# A nanobody against a glutaredoxin-like protein from Plasmodiidae

How does a binder cover a patch of exposed hydrocarbon while satisfying the acids and backbone groups around it, which would otherwise bond to water? That was the problem posed by this largely helical site on a glutaredoxin-like protein from Plasmodiidae.

Our target was: MDFIKVEDQRKYIEGNKGYQLFYLNSSTSKEYGSHIDVLNMMLEDYSSVLKIYVINVVDDNNKYEFQFYAKSQLIKSFVNTNIGSITSFLRKYMQTLSYEQDTEEKNKEKEREKQIIERIQNLLKNNKIILFMKGTKTFPQCKFSNAVIFMLNSMKIKYETYNILEDQDIRAHLKIYSNWPTYPQLYINTELIGGHDIIKSMYDNNELALIIPDDCFEE

Our starting nanobody was: EVQLVESGGGLVQAGGSLRLSCAASGFDFIILIMYWYRQAPGKEREWVAAIANTGRTKYADSVKGRFTISRDNSKNTVYLQMNSLKPEDTAVYYCNVLFISRQQTLERYWGQGTQVTVSS

Folding the sequences together gives this model.
Amino acid sequence: MDFIKVEDQRKYIEGNKGYQLFYLNSSTSKEYGSHIDVLNMMLEDYSSVLKIYVINVVDDNNKYEFQFYAKSQLIKSFVNTNIGSITSFLRKYMQTLSYEQDTEEKNKEKEREKQIIERIQNLLKNNKIILFMKGTKTFPQCKFSNAVIFMLNSMKIKYETYNILEDQDIRAHLKIYSNWPTYPQLYINTELIGGHDIIKSMYDNNELALIIPDDCFEE
Amino acid sequence: EVQLVESGGGLVQAGGSLRLSCAASGFDFIILIMYWYRQAPGKEREWVAAIANTGRTKYADSVKGRFTISRDNSKNTVYLQMNSLKPEDTAVYYCNVLFISRQQTLERYWGQGTQVTVSS
Repeated sequence: MDFIKVEDQRKYIEGNKGYQLFYLNSSTSKEYGSHIDVLNMMLEDYSSVLKIYVINVVDDNNKYEFQFYAKSQLIKSFVNTNIGSITSFLRKYMQTLSYEQDTEEKNKEKEREKQIIERIQNLLKNNKIILFMKGTKTFPQCKFSNAVIFMLNSMKIKYETYNILEDQDIRAHLKIYSNWPTYPQLYINTELIGGHDIIKSMYDNNELALIIPDDCFEE
Repeated sequence: EVQLVESGGGLVQAGGSLRLSCAASGFDFIILIMYWYRQAPGKEREWVAAIANTGRTKYADSVKGRFTISRDNSKNTVYLQMNSLKPEDTAVYYCNVLFISRQQTLERYWGQGTQVTVSS
């Protein structure tokens, strides 16, 4: 993806014959890191047809925007919108285009995506409590994953972890599946509870234990 | 647009029973926990009971054995069955939900309340 100045944006739009997504935000915004992660994943999914640009804006209002262009025409703008809505829009838009030009390569990729989704569903169904995280229980590899492990261990509950750093298919597709762009992600009885901030809020208010199944407490 | 509507309040004699209802609408997201709170005149609002999406329930000590919280997922409604009512149970009863918003934030929403009056 390209990092550009706001005054240069028009130059990149003019004459472009493809698809472009512009992200406008401050690099100091709390969502910035998680949004960049999702944009990198989108680039992996659509790199042959989509160019992604990041515009750093001096922030005095906590506002961010996504702008989607097709062939130099603005198709849709998303202001302060959940990034999962942008990924869903792009998937639907690209899917519509492909119906008229269905190819063997596209059918092969659809089958691969179906298999990944089935793997996600099985992981959720077979594990009453599962945390998708960066690293392992013993060696968490980010501060947010580490913090969630600490909270869950203090509750003396049985839970499973999945190290998404060792599985890029799950790492990329679980964000789309759940409409949640960051890790860690905690699931209970196949339902997404949330990431670090939601888990911490419920933990601090003594509410997290209420949503734990009775048979998941250690003896 | 989120709405919580409490009903079932009223006047009852001590030792009697009431069943409160709270119907939730406009929630496109997971409601994690549904609560009942109450507020007597001149007192702080106090927690009464909770029911989680897992079916796990918790009760304040003052109501254990007398009150039962339950949930009908098909109607997105929480109930409070109140038995063996005492004058001390007189209060406005509020429904509250804990849910995850479209903006991926943990939020609480309060109903308007329903009056319960227990006469001796």

Every structure and binding change I will describe came from a computer's assessment of predicted interfaces, and none was measured. Residues were numbered sequentially along each chain, without an antibody numbering scheme. Each trial modified the best design so far, which I will call the template.

1. The predicted consequence of I100L+R108D was greatly weakened binding. In the binder's CDR3, Ile100 had rested against target Trp180, Ile193 and Ile198, while Arg108 formed a salt bridge with target Glu207. The variant could not be placed reliably on the target. An aspartate facing a glutamate suggested repulsion, but its effect could not be separated from that of the leucine. The starting design remained the template.

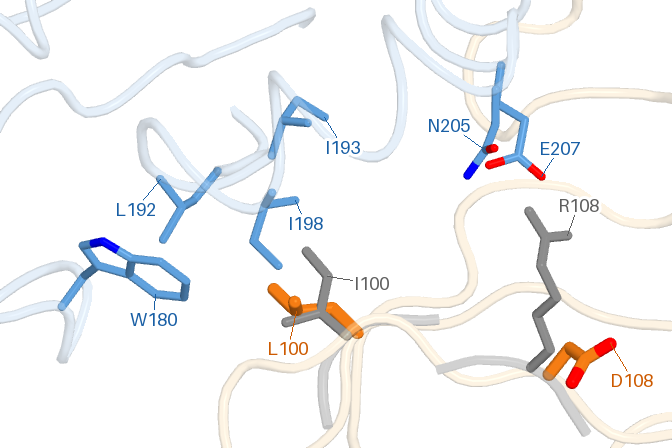
I100L+R108D is shown with target Trp180, Ile193, Ile198 and Glu207, with old side chains in gray, new ones in orange and target residues in blue. Each close-up shows one of several predicted models, with close polar atoms joined by dashes; the text goes by what most predictions agree on, which may be fewer bonds.

2. The A52F+R56M variant was expected to bind far less tightly than the template, and was dropped. In CDR2, Ala52 had lain against target Leu210 and Ile211, and Arg56 had contacted target Leu210 and Phe217 while pairing with Asp214. No dependable complex emerged afterward. Phenylalanine may have crowded a tight spot, and methionine could not supply the charge; either might have been responsible.

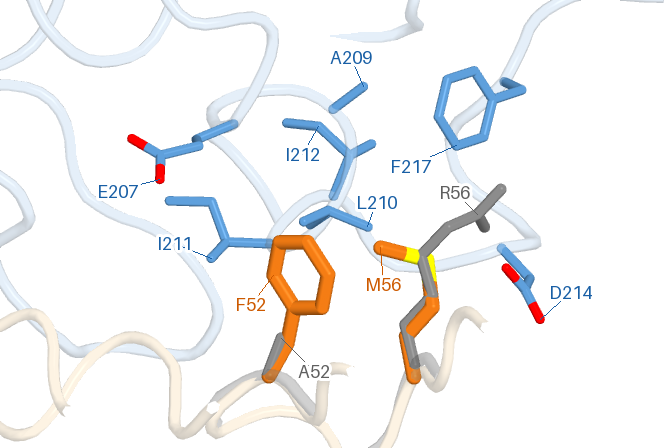
A52F+R56M is laid onto the earlier design's pose beside target Leu210, Ile211, Asp214 and Phe217.

3. For I33W+R102L, the computed verdict was strongly unfavorable. Ile33 in CDR1 had nestled against target Glu207, Leu210 and Ile211, whereas Arg102 in CDR3 had no consistent partner. The variant's position was uncertain. An oversized indole at 33 seemed the likelier cause, although the pair left that unproven, and neither substitution was kept.

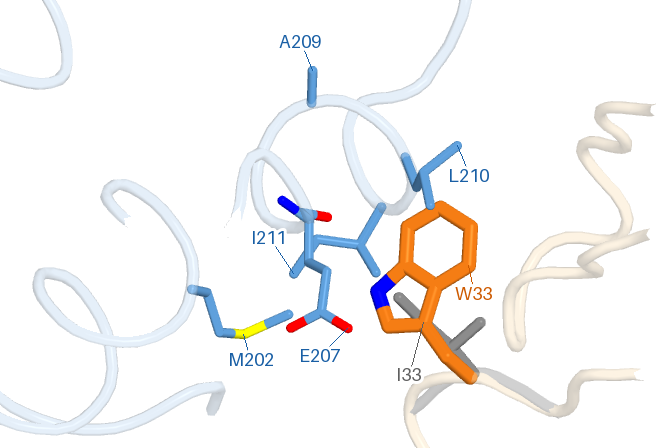
I33W is overlaid on the earlier pose with target Met202, Glu207, Leu210 and Ile211.

4. When R56W was introduced, the modelled complex was weaker, so the template stood. Tryptophan still met target Leu210, but it lost Phe217 and replaced the salt bridge to Asp214 with a hydrogen bond. Binder Ala52 and Lys58 also lost contact with Leu210, and binder Thr54 lost its bond to that residue's backbone. Arginine's reach and charge apparently helped seat the rest of CDR2.

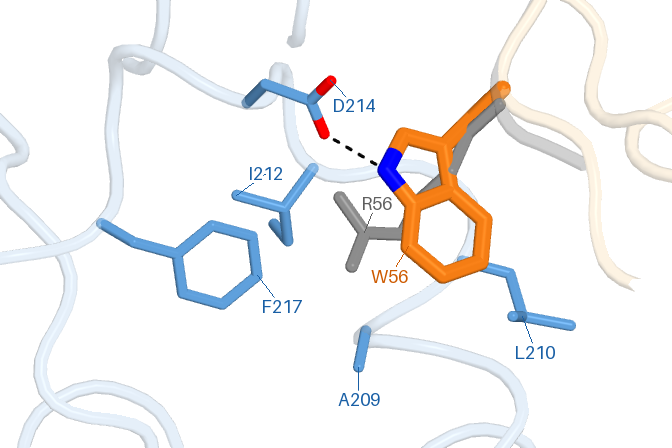
R56W is shown with target Leu210, Asp214 and Phe217.

5. In the presence of Y35W+T105I, predicted binding appeared diminished. Tyr35 in CDR1 had hydrogen-bonded to target Glu207, and Thr105 in CDR3 had only grazed target Ile198. The variant had no trustworthy placement and was set aside. Losing the tyrosine hydroxyl was a plausible cost, though the isoleucine could also have contributed.

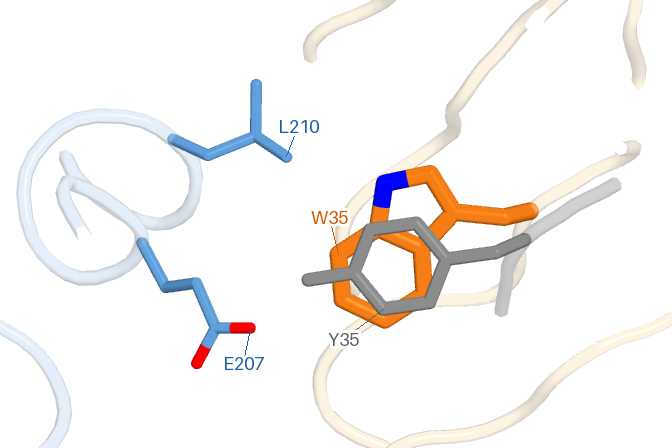
Y35W appears beside target Glu207 and Leu210.

6. K58R left predicted binding essentially preserved. Both lysine and arginine at this CDR2 position leaned on target Leu210. Each has a hydrocarbon stem ending in a positive charge, which probably made them interchangeable here. The template kept its lysine.

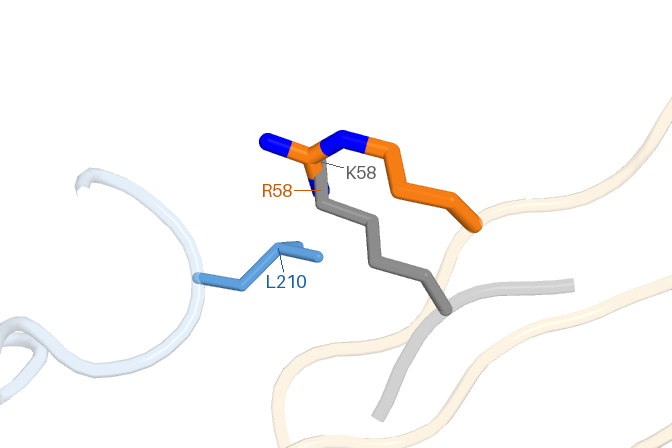
K58R is shown next to target Leu210.

7. The L32Y variant was expected to bind much less tightly than the template. Leu32 in CDR1 had made a nonpolar contact with target Met202; with tyrosine, no convincing arrangement was found. The rigid ring may have been too bulky, or its hydroxyl may have lacked a partner. Leucine stayed.

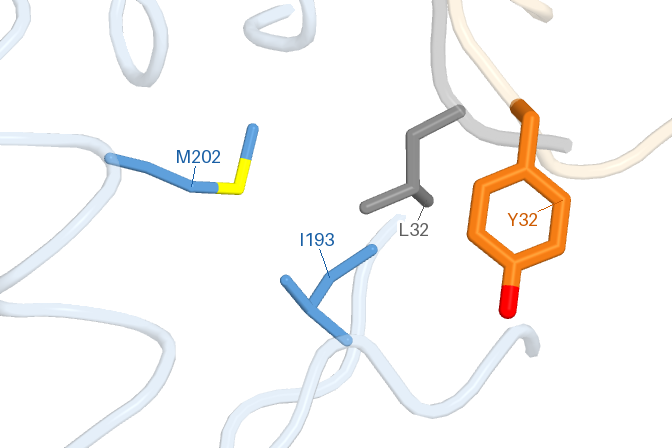
L32Y is superimposed on the earlier pose near target Ile193 and Met202.

8. I33K was computed to be highly unfavorable and was discarded. Isoleucine had fitted against target Glu207, Leu210 and Ile211, while the lysine variant could not be positioned with confidence. You might have expected Glu207 to welcome a positive charge, but that acid already had binder Tyr35 and Arg108 as partners. Burying a charge beside two hydrophobic side chains probably cost more than it offered.

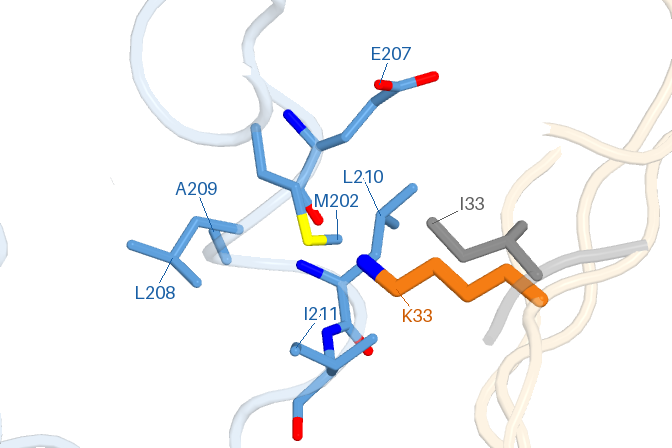
I33K is laid onto the earlier pose among target Met202, Glu207, Leu210 and Ile211.

9. When Q104R was introduced, the predicted complex was tighter. This CDR3 residue stayed against target Trp180, while its hydrogen bond moved from the backbone of target Asn179 to that of Ser178. Arginine can donate hydrogen bonds at a longer reach and interact favorably with an aromatic ring, and either property may have suited this target loop. The variant became the template.

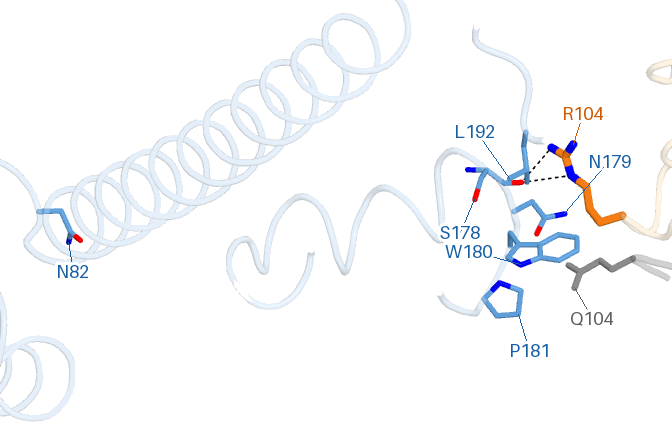
Q104R is shown with target Ser178, Asn179, Trp180 and Pro181.

10. With R56Y+L106A present, modelled binding appeared sharply diminished. In this template, binder Arg56 had bonded to the backbone of target Ala209, Leu210 and Ile212, besides its nonpolar contacts and its bridge to Asp214. Leu106 in CDR3 had covered target Ile198 and Met202. The variant lacked a reliable binding geometry, perhaps because it gave up both a charged anchor and hydrophobic cover. Neither substitution could be blamed alone, and neither went forward.

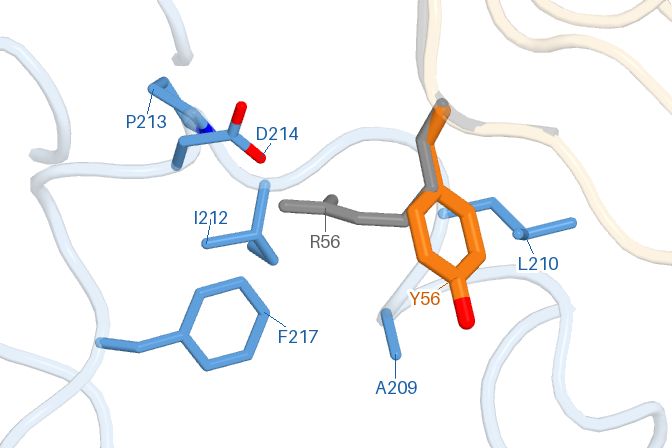
R56Y is overlaid on the earlier pose with target Ala209, Leu210, Ile212, Asp214 and Phe217.

11. The computed consequence of Y35G was severely weakened binding. Glycine made no lasting contact, so the hydrogen bond to target Glu207 disappeared, and binder Ile100 also came away from target Ile198. Together with the earlier tryptophan variant, this suggested that both tyrosine's size and its hydroxyl mattered. Tyr35 was retained.

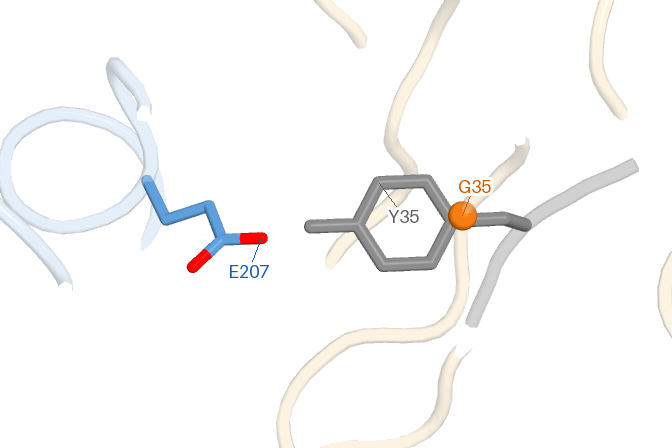
Y35G is shown with target Glu207.

12. The R108K variant was expected to bind less tightly than the template and was not adopted. Lysine preserved the salt bridge to target Glu207, yet CDR2 loosened: Ala52 left target Leu210, and Thr54 and Arg56 lost bonds to the backbone of target Leu210 and Ile212, respectively. Charge alone seemed insufficient. Arginine's broad, flat tip may have held the binder at a more suitable angle.

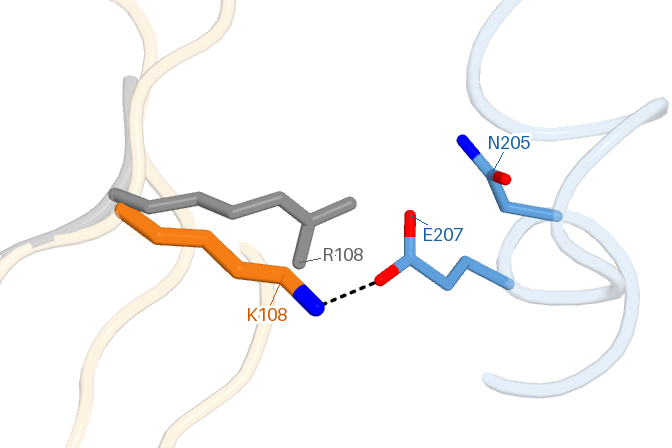
R108K appears with target Asn205 and Glu207.

13. For A52G, the prediction was favorable. Alanine had pressed against target Leu210, which glycine merely brushed. Binder Thr54, however, gained a hydrogen bond to the backbone of target Ile212 and contacts with Ile212 and Pro213, while binder Arg56 gave up its own bond to Ile212. Removing a methyl group may have let CDR2 settle differently, a reading consistent with the poor showing of the pair that placed phenylalanine here. A52G joined Q104R in the template.

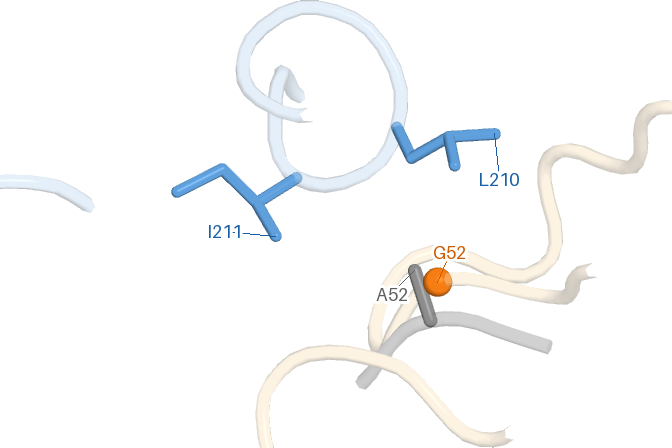
A52G is shown beside target Leu210 and Ile211.

14. Once I30L+I100V was introduced, the modelled complex was tighter. In CDR1, Leu30 met target Glu191 as isoleucine had. In CDR3, Ile100 had by now only skimmed target Ile193, whereas the smaller valine sat against Trp180 and Ile198. Binder Arg104 exchanged its bond to target Ser178 for bonds to the backbone and side chain of Asn179, and also reached Pro181. This suggested a better-seated CDR3, although neither substitution was tested alone. Both were carried forward.

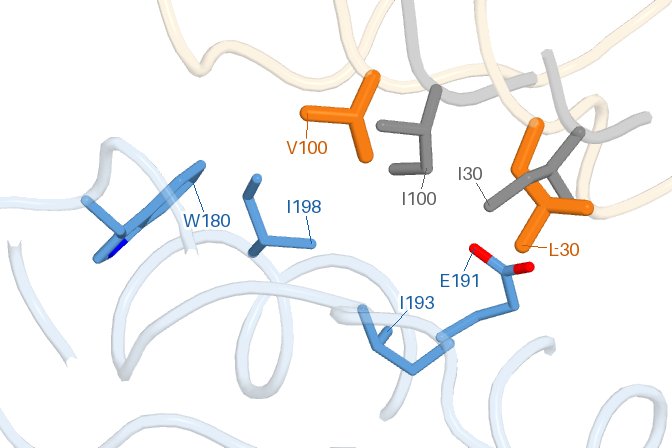
I30L+I100V is shown with target Trp180, Glu191, Ile193 and Ile198.

15. In the presence of K58R, now on the updated template, computed binding appeared largely unaffected. Lysine had lightly touched target Asn206 and Leu210; arginine bonded to the Asn206 backbone and lay more firmly against Leu210. The added contacts brought no clear benefit, perhaps because the new bond only replaced one to water. Lysine again stayed.

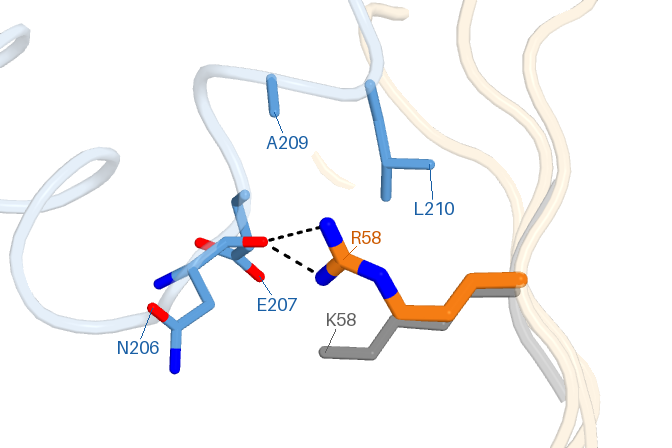
K58R appears with target Asn206 and Leu210.

16. The predicted consequence of L32M was roughly preserved binding. Methionine kept leucine's contact with target Met202 and extended to Ile193 and Ile211. A flexible nonpolar chain apparently fitted where tyrosine had not, though the contacts did not explain why the wider reach gained nothing. The template was unchanged.

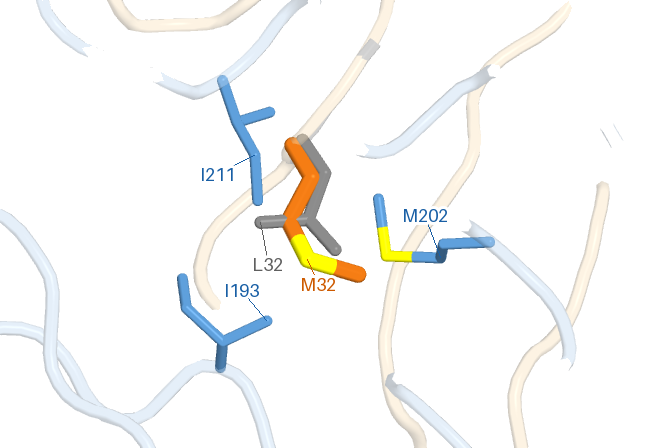
L32M is shown among target Ile193, Met202 and Ile211.

The best design was therefore the one from trial 14, carrying I30L+A52G+I100V+Q104R. Its interface was modelled with confidence, and its predicted binding was far better than at the start.

Its sequence was: EVQLVESGGGLVQAGGSLRLSCAASGFDFLILIMYWYRQAPGKEREWVAAIGNTGRTKYADSVKGRFTISRDNSKNTVYLQMNSLKPEDTAVYYCNVLFVSRQRTLERYWGQGTQVTVSS

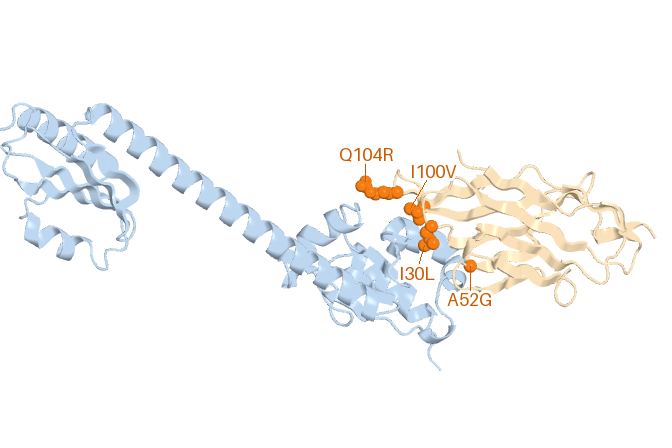
The whole final complex is shown with the target in pale blue, the binder in pale orange and the side chains that differ from the start as orange spheres.

So what did this target want from a binder? The predictions favored specific partners for its acids: Tyr35 and Arg108 for target Glu207, and Arg56 for target Asp214. Over the hydrophobic patch they favored moderately sized nonpolar side chains, with leucine or methionine at binder position 32, isoleucine at 33, leucine at 106, and valine at 100 in combination with leucine at 30. At the edges they favored Arg104 against the target's Trp180 loop, and glycine at 52, with nearby Thr54 bonding to the target backbone. Binder position 58 accepted either lysine or arginine.

The predictions argued against tyrosine at binder position 32, a positive charge at 33, stripping the side chain from 35, and replacing arginine at 56 or 108. Large aromatics at 33 and 52 also looked unpromising, though they were tried only in pairs. Overall, the predictions favored a snug nonpolar fit flanked by well-placed polar partners, and extra contacts alone were not enough.